# Mutating a nanobody against a Nitrospira carrier domain-containing protein

The target, a carrier domain-containing protein from Nitrospira sp. (possibly one domain of it): MVNNAIEERVREIILERVPKSRKEGLGSTDQLLSGGLLDSLGILDVVTILEQTFDLTVDDEELVPENFESIESISAFIHKKRGAAESGPSKDV

The starting nanobody: QVQLQESGGGLVQAGGSLRLSCAVSGSISRILMMGWYRQAPGKQREFVASIWRNGSAAYRDSVKGRFTISRDNAKNTVYLQMNSLKPEDTAVYYCNALARPGPGSRPLGNYWGQGTQVTVSS

Computed backbone of the complex, before any changes:
């Protein structure tokens, strides 16, 4: 797992926000949105916590189910965003 | 200030249909998701349906096949077509939106309407 630390943090965030009956057995590919585990309030809360936790900004075009449909999708999205952020000022500026 | 206004509620006999509308007004730069929730007396508010900016929709299992959510982006309006209504669908229906108020890149907000009563009689 290339992004184990990110996925573990994402899993913790998601587990706090899904119904108790759905916490056990929640897999990294389980469908959060189409599976009814999160609703619109849950999505807003998750986005807010992710931005704070990972010090990133989720752009409007990135707020789509494909980026938030599973723990794995969110983790991949965060990994990509942090890779872009880590390529900040270079020695060639 | 973002405002949501529901309409289309009312009294209908079981098996009937209603179409709810929710118009978003005020200073809005973008709407990212809209949805419908409902609350019956003595119960918690529950999810009914949602639609994302890209058109993806999700439904509560008990309304799948009977209810359809749709959106008119030009009017900033979401609709809930409710067919084959049952007495169990009786509730106040609330519109919800995840949206950025405008102008500019303001923080994403979670907005609610006042609710519209739907009553389904036997």
């Amino acid at each position: 797992m290339v992004n184990n630390a990110i996925e573990e943090r994402v899993r913790e965030i998601i587990l706090e926000r899904v119904p108790k009956s759905r916490k056990e057995g929640l897999g990294s590919t389980d469908q959060l949105l189409s599976g009814g585990l999160l609703d619109s309030l849950g999505i807003l809360d998750v986005v807010t916590i992710l931005e704070q936790t990972f010090d990133l900004t989720v752009d409007d075009e990135e707020l789509v189910p494909e980026n938030f449909e599973s723990i794995e999708s969110i983790s991949a999205f965060i990994h990509k965003k942090r890779g872009a952020a880590e390529s900040g000022p270079s020695k060639d500026v | 200030q973002v405002q949501l206004q529901e309409s289309g509620g009312g009294l209908v006999q079981a098996g009937g249909s209603l179409r709810l509308s929710c118009a978003v007004s005020g200073s809005i730069s973008r709407i990212l998701m809209m949805g419908w929730y409902r609350q019956a007396p003595g119960k918690q508010r529950e999810f009914v349906a949602s639609i994302w900016r890209n058109g993806s929709a999700a439904y509560r299992d008990s309304v799948k096949g009977r209810f359809t959510i749709s959106r008119d982006n030009a009017k900033n309006t979401v609709y809930l077509q409710m067919n084959s209504l049952k007495p169990e669908d009786t509730a106040v229906y609330y519109c919800n939106a995840l949206a950025r108020p405008g102008p500019g890149s303001r923080p994403l907000g979670n907005y609610w309407g006042q609710g519209t009563q739907v009553t389904v009689s036997s």

The site on the target combines helical residues S40, L41, I43, L44, D60 and P65 with loop residues L33 to G36, D39, L63 and V64. It is largely hydrophobic, with a serine and two aspartates offering polar contacts. All structures and binding effects here are predictions, and nothing has been measured.

Numbering is sequential along each chain, not by an antibody scheme. Every mutation is in the nanobody. Each step is compared with the reference, the best design so far, and is carried forward only if it improves on it.

## Step 1: M33N and R53Y

With M33N and R53Y, computed binding goes down. In CDR1, M33 lies against target S40 and I43, while R53 in CDR2 has no stable partner. The variant cannot be placed reliably, so any explanation is tentative, but a polar asparagine may be a poor neighbor for I43.

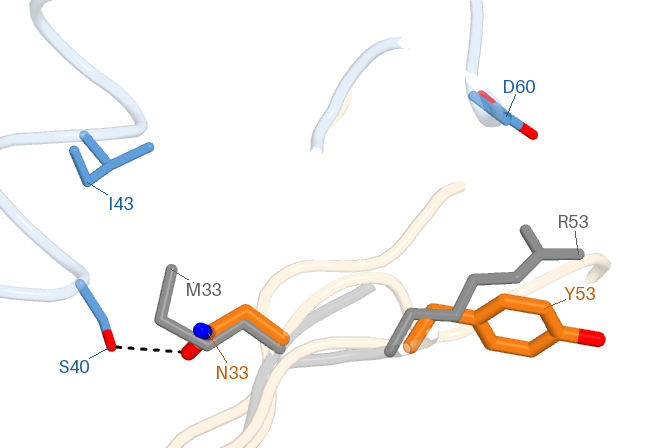
M33N and R53Y near target S40, I43 and D60, with old side chains gray, new ones orange and target residues blue. Here and below, any dashes link polar atoms that lie close in one sampled model; a bond that most other predictions lack is treated as absent in the text.

## Step 2: L32K and R53I

L32K with R53I leaves predicted binding about level. The lysine keeps the leucine's contact with target L63 and forms a salt bridge to target D60, and the isoleucine now reaches both. However, the nanobody shifts, and its framework Y37 loses contacts with target D39 and S40. Gains and losses may cancel.

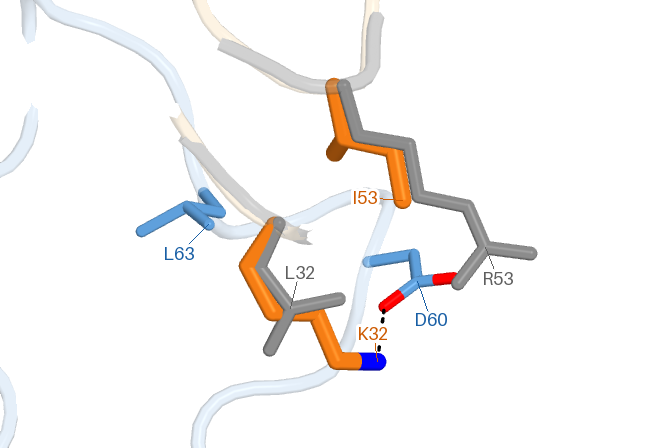
L32K and R53I beside target D60 and L63, with the old binder laid onto the new pose.

## Step 3: N54R and S56R

N54R and S56R are predicted to impair binding. In CDR2, N54 rests on target P65 and S56 grazes it. Two long, charged side chains may be hard to fit around the proline, though the variant's position is too uncertain to tell.

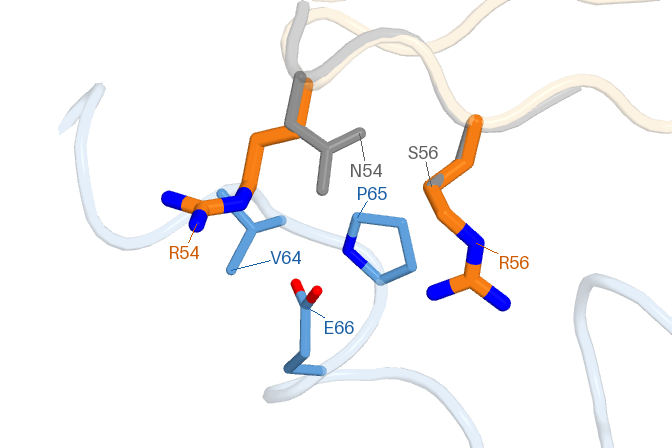
N54R and S56R near target V64, P65 and E66, with the variant laid onto the earlier pose.

## Step 4: R30T and M33I

Computed binding rises sharply with R30T and M33I, and this pair becomes the reference. Threonine replaces the arginine's salt bridge to target D60 with a hydrogen bond, and isoleucine touches target S40 and I43 more lightly than methionine does. Elsewhere, nanobody Y37 gains a hydrogen bond to target D39 and R106 reaches target T57, while N96 loses its bond to target S40. Shorter CDR1 side chains may let the surfaces settle together, but neither mutation can take the credit alone.

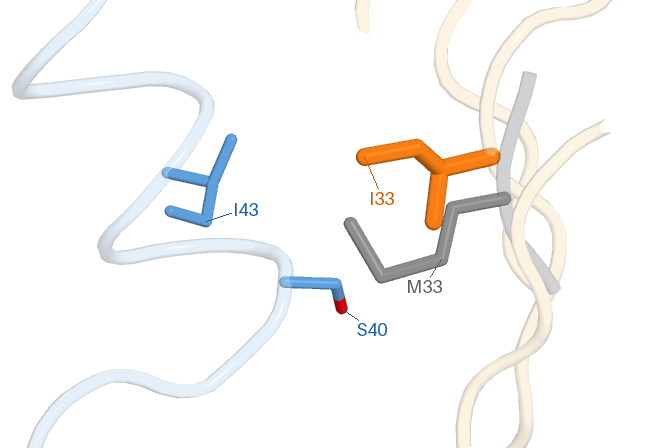
M33I beside target S40 and I43.

## Step 5: L32F and A58T

L32F and A58T make little difference to computed binding. Phenylalanine covers the same target residues as leucine, D60 and L63, so there seems to be room for a ring. The threonine in CDR2 brushes target L33, which nanobody W52 no longer contacts.

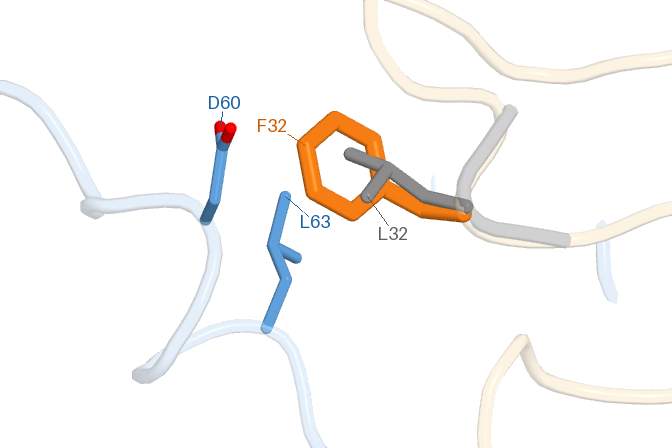
L32F against target D60 and L63.

## Step 6: A57T and N110V

Predicted binding falls with A57T and N110V. Position 57 has no lasting contact either way. In CDR3, valine extends the asparagine's contact with target L44 to S40 and L41, but nanobody Y37 loses a hydrogen bond to the backbone of target L41, and L98 leaves target S40. The added hydrophobic contact may come at its neighbors' expense.

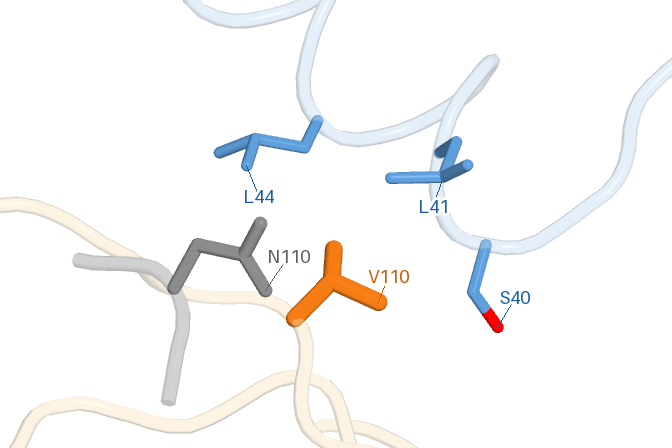
N110V beside target S40, L41 and L44.

## Step 7: S29D and S56I

S29D with S56I is predicted to impair binding severely. S29 has no steady partner, but aspartate there brings a negative charge close to target D60. Isoleucine rests on target P65, as S56 does in the reference. Repulsion is the likelier cause, although the two mutations are not separated.

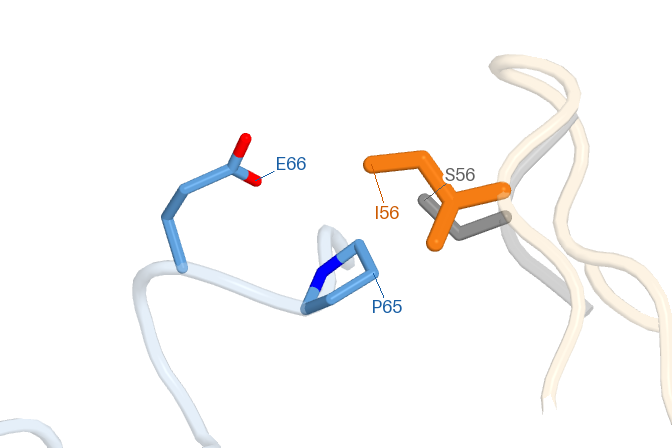
S56I near target P65 and E66.

## Step 8: L98S and R100E

Computed binding goes down with L98S and R100E, both in CDR3. L98 sits against target S40 and L44, whereas serine only skims L41 and L44. R100 pairs with target E51 and hydrogen-bonds to the backbone of target V58, while glutamate loses both and lands near the like-charged target D60. The nanobody shifts, and both lost hydrophobic cover and charge reversal plausibly contribute.

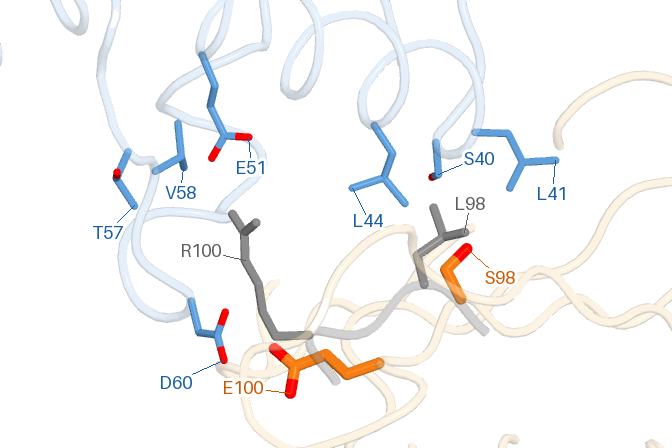
L98S and R100E with target S40, L41, L44, E51, T57, V58 and D60.

## Step 9: G104Y and R106G

G104Y and R106G lower predicted binding. In CDR3, R106 lies along target E51, L56 and T57, hydrogen-bonds to the backbone there and forms a salt bridge with target D55. Glycine keeps none of this, which may account for the drop. Tyrosine offers no compensation, losing even G104's faint contact with target T57.

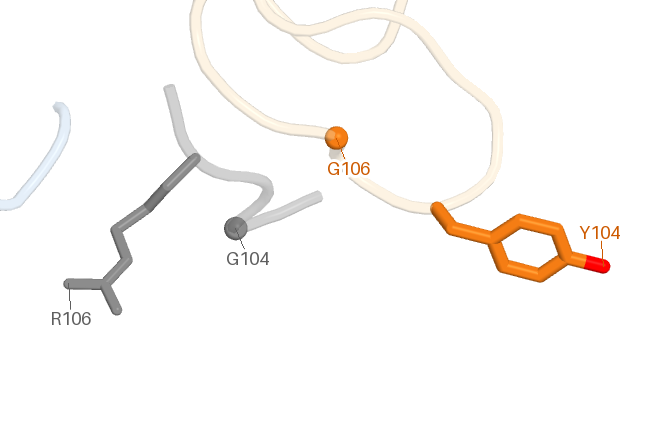
G104Y and R106G, with the old binder laid onto the new pose and no target residue close enough to draw.

## Step 10: I33F and P107R

Computed binding drops steeply with I33F and P107R. Phenylalanine presses more fully on target S40 and I43 than isoleucine does, but nanobody Y37 loses hydrogen bonds to target D39, S40 and L41, gaining one to the S40 backbone. The ring may crowd this polar cluster. Arginine also loses the proline's light contacts with target T48 and E51, and could loosen CDR3.

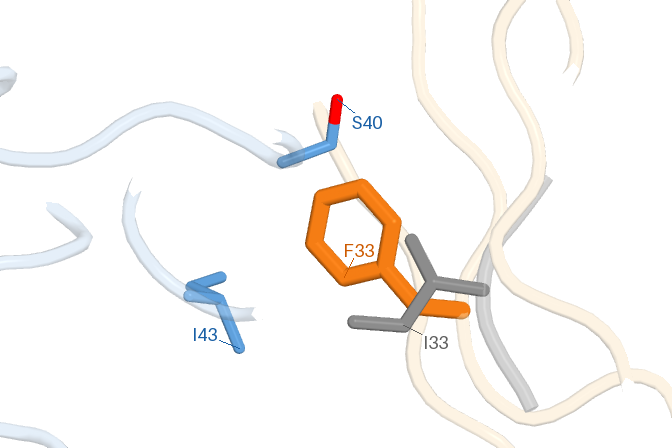
I33F against target S40 and I43.

## Step 11: W52E and R100M

W52E and R100M are predicted to impair binding heavily, and no dependable docking emerges. In CDR2, W52 spans a hydrophobic patch of target L33, I43, L63, V64 and P65, where a carboxylate would be costly to bury. Methionine, meanwhile, cannot reproduce R100's salt bridge to target E51. Either could explain the loss.

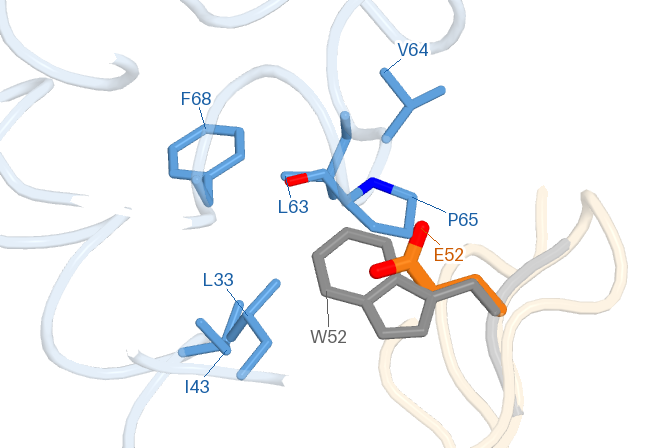
W52E near target L33, I43, L63, V64, P65 and F68, with the variant laid onto the earlier pose.

## Step 12: N96E and G104S

With N96E and G104S, predicted binding declines. Glutamate hydrogen-bonds to target S40, which N96 only grazes in the reference, and serine loses the glycine's slight touch on target T57. Nanobody Y37 gives up its bonds to target D39 and L41, so the new bond may disturb a better arrangement.

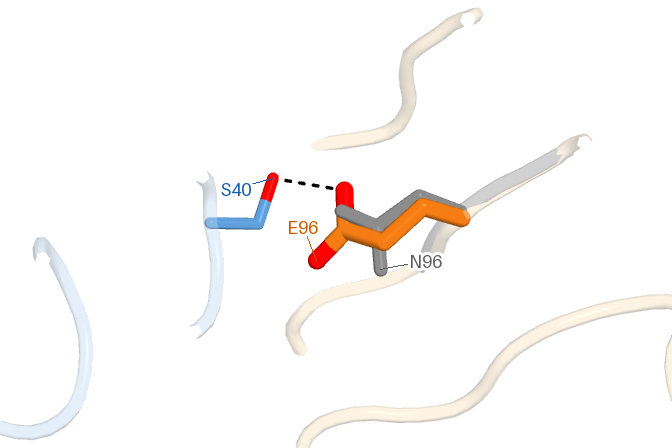
N96E beside target S40, with the old binder laid onto the new pose.

## Step 13: L98D and G104L

L98D and G104L also bring computed binding down. Aspartate loses the leucine's contact with target S40 and puts a charge against target L44, while the new leucine at 104 finds no partner. The nanobody moves, and its Y37 again loses bonds to target D39 and L41. Together with step 8, this suggests that position 98 prefers a hydrophobic side chain.

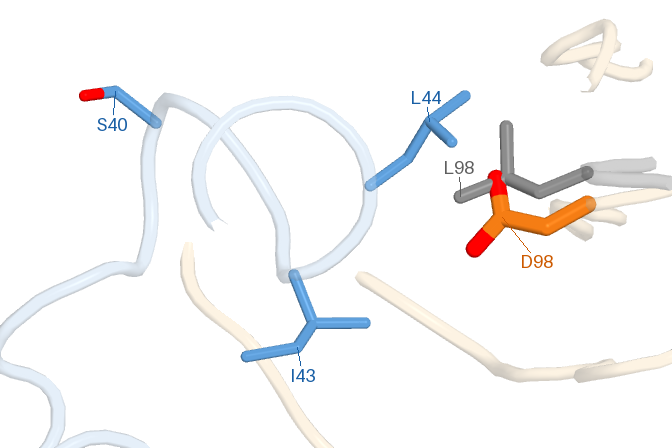
L98D near target S40, I43 and L44.

## Step 14: L32F and G109A

L32F with G109A is predicted to improve binding, and becomes the new reference. The ring takes over the leucine's contacts with target D60 and L63, and alanine just reaches target L44, where glycine has no steady contact. Nanobody I33, N54 and A58 settle onto target S40, P65 and S34 respectively, though some contacts go, including that of R106 with target T57. Alanine may steady CDR3. Since L32F brings no gain alongside A58T, either G109A or the combination may matter.

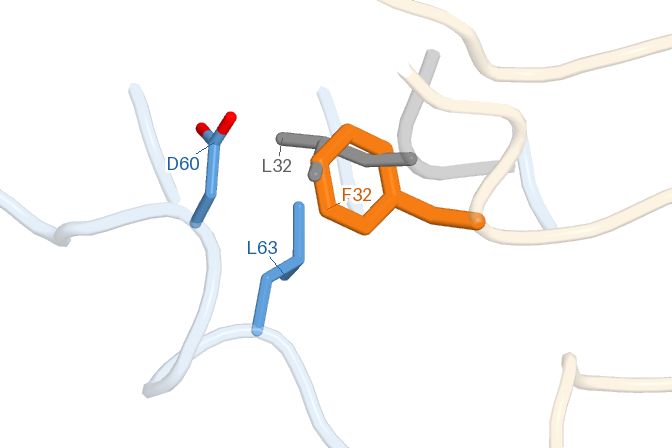
L32F beside target D60 and L63.

## Step 15: F32L and W52F

Computed binding goes far down with F32L and W52F. The restored leucine still meets target D60 and L63. Phenylalanine at 52 keeps most of the tryptophan's patch but misses target I43, and nanobody I33, N54 and A58 lose the contacts they have just gained. The larger indole may be needed to bridge the patch, though the reversion could contribute.

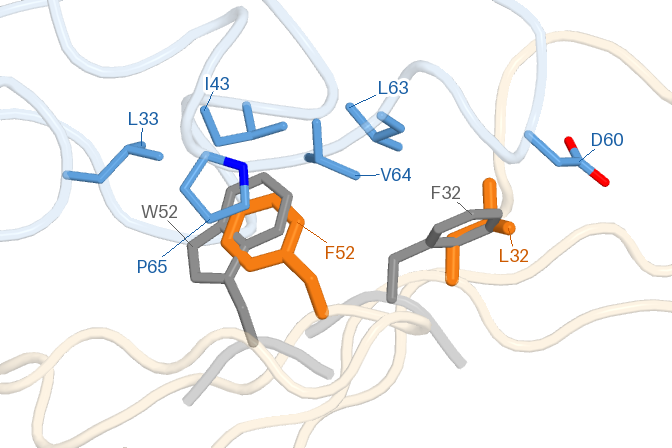
W52F and F32L with target L33, I43, D60, L63, V64 and P65.

## Step 16: F32L and N110A

F32L and N110A reduce predicted binding. Position 32 again keeps its partners. In the current reference, N110 hydrogen-bonds to both the side chain and backbone of target S40 and rests on target L41, while alanine merely brushes target L41 and L44. Nanobody I33 also leaves target S40 and I43. The missing amide is a plausible cause, but is not tested alone.

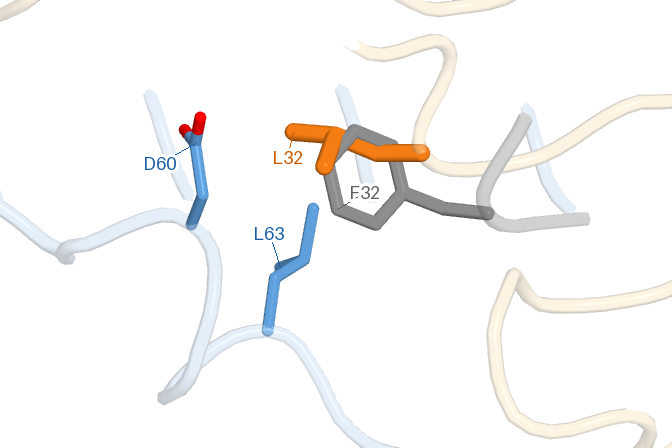
F32L next to target D60 and L63.

## Step 17: N96F and R100Y

N96F with R100Y causes a large fall in computed binding. In this reference, N96 hydrogen-bonds to target S40 and R100 forms a salt bridge with target D60. Both rings reach the same partners but lose these polar interactions, and nanobody N110 loses a bond to target S40 too. Nonpolar contact appears to be a poor substitute here.

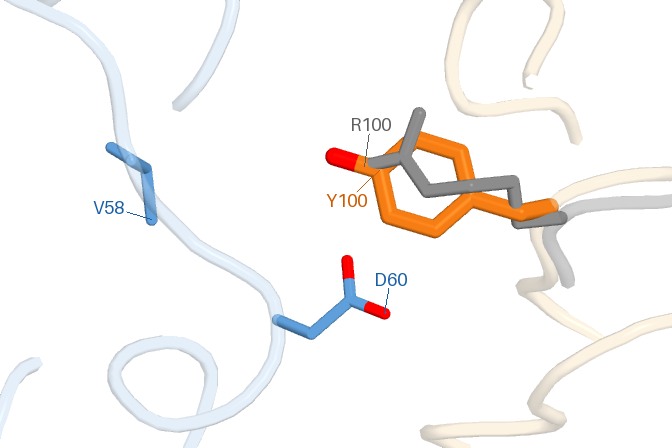
R100Y near target V58 and D60.

## Step 18: A57H and A109L

A57H and A109L are predicted to impair binding. Histidine, like alanine, stays clear of the target, and leucine touches target L44 as lightly as A109 does. Nanobody A58 loses target S34, but the contacts otherwise do little to explain the result.

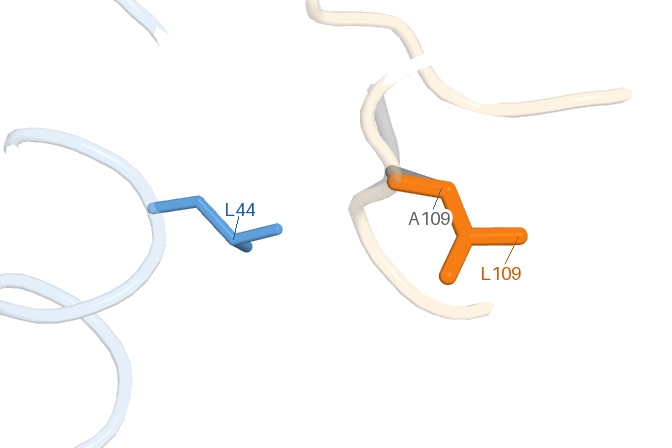
A109L near target L44.

## Step 19: F32D and N110R

Predicted binding goes down sharply with F32D and N110R. Aspartate still touches target L63 but sets a negative charge beside target D60. Arginine keeps the asparagine's contact with target L41 without its hydrogen bonds to target S40. The nanobody shifts and its I33 leaves target I43, consistent with both repulsion and lost polar anchoring.

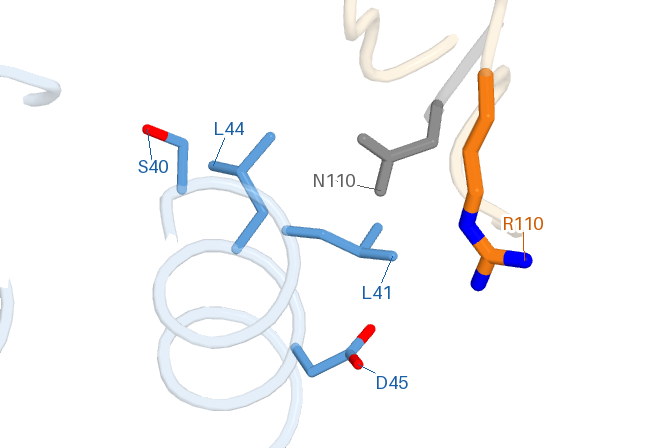
N110R near target S40, L41, L44 and D45.

## What the predictions favor

The best design is the one from step 14, carrying R30T, L32F, M33I and G109A. Its computed binding is far better than the starting nanobody's, and its interface is modelled with confidence.

Its sequence: QVQLQESGGGLVQAGGSLRLSCAVSGSISTIFIMGWYRQAPGKQREFVASIWRNGSAAYRDSVKGRFTISRDNAKNTVYLQMNSLKPEDTAVYYCNALARPGPGSRPLANYWGQGTQVTVSS

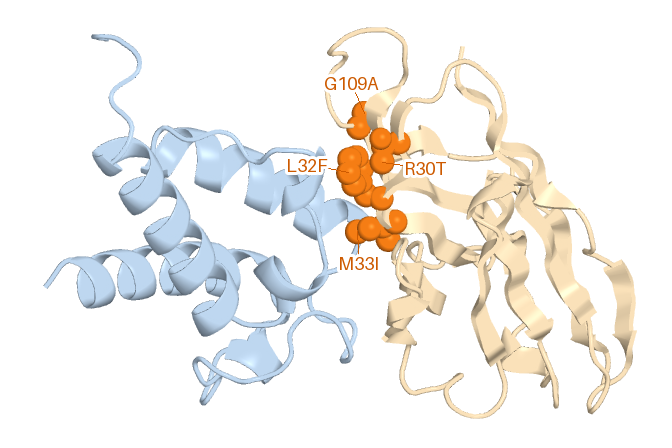
The whole final complex, with the target pale blue, the nanobody pale orange and side chains that differ from the start as orange spheres.

Because mutations come in pairs, preferences at single positions are inferences. On the target's hydrophobic surface, the predictions favor nanobody W52 across the patch from L33 and I43 to P65, with F32 on L63 and leucines at 98 and 108 on L44. A compact hydrophobic residue such as isoleucine suits nanobody position 33, and alanine appears sufficient at 109.

Around target D39 and S40, they favor well-placed hydrogen-bonding groups: nanobody Y37, N96 and N110. On the acidic side around target D60, they favor keeping nanobody R100, and possibly R106, although position 30 does not need a positive charge.

The predictions argue against acidic residues at nanobody positions 29, 32 and 100, near target D60, and against shrinking W52 or making position 98 polar. They also discourage extra bulk at 33 or 96, where more contact with the target can come at the cost of the hydrogen bonds around its S40.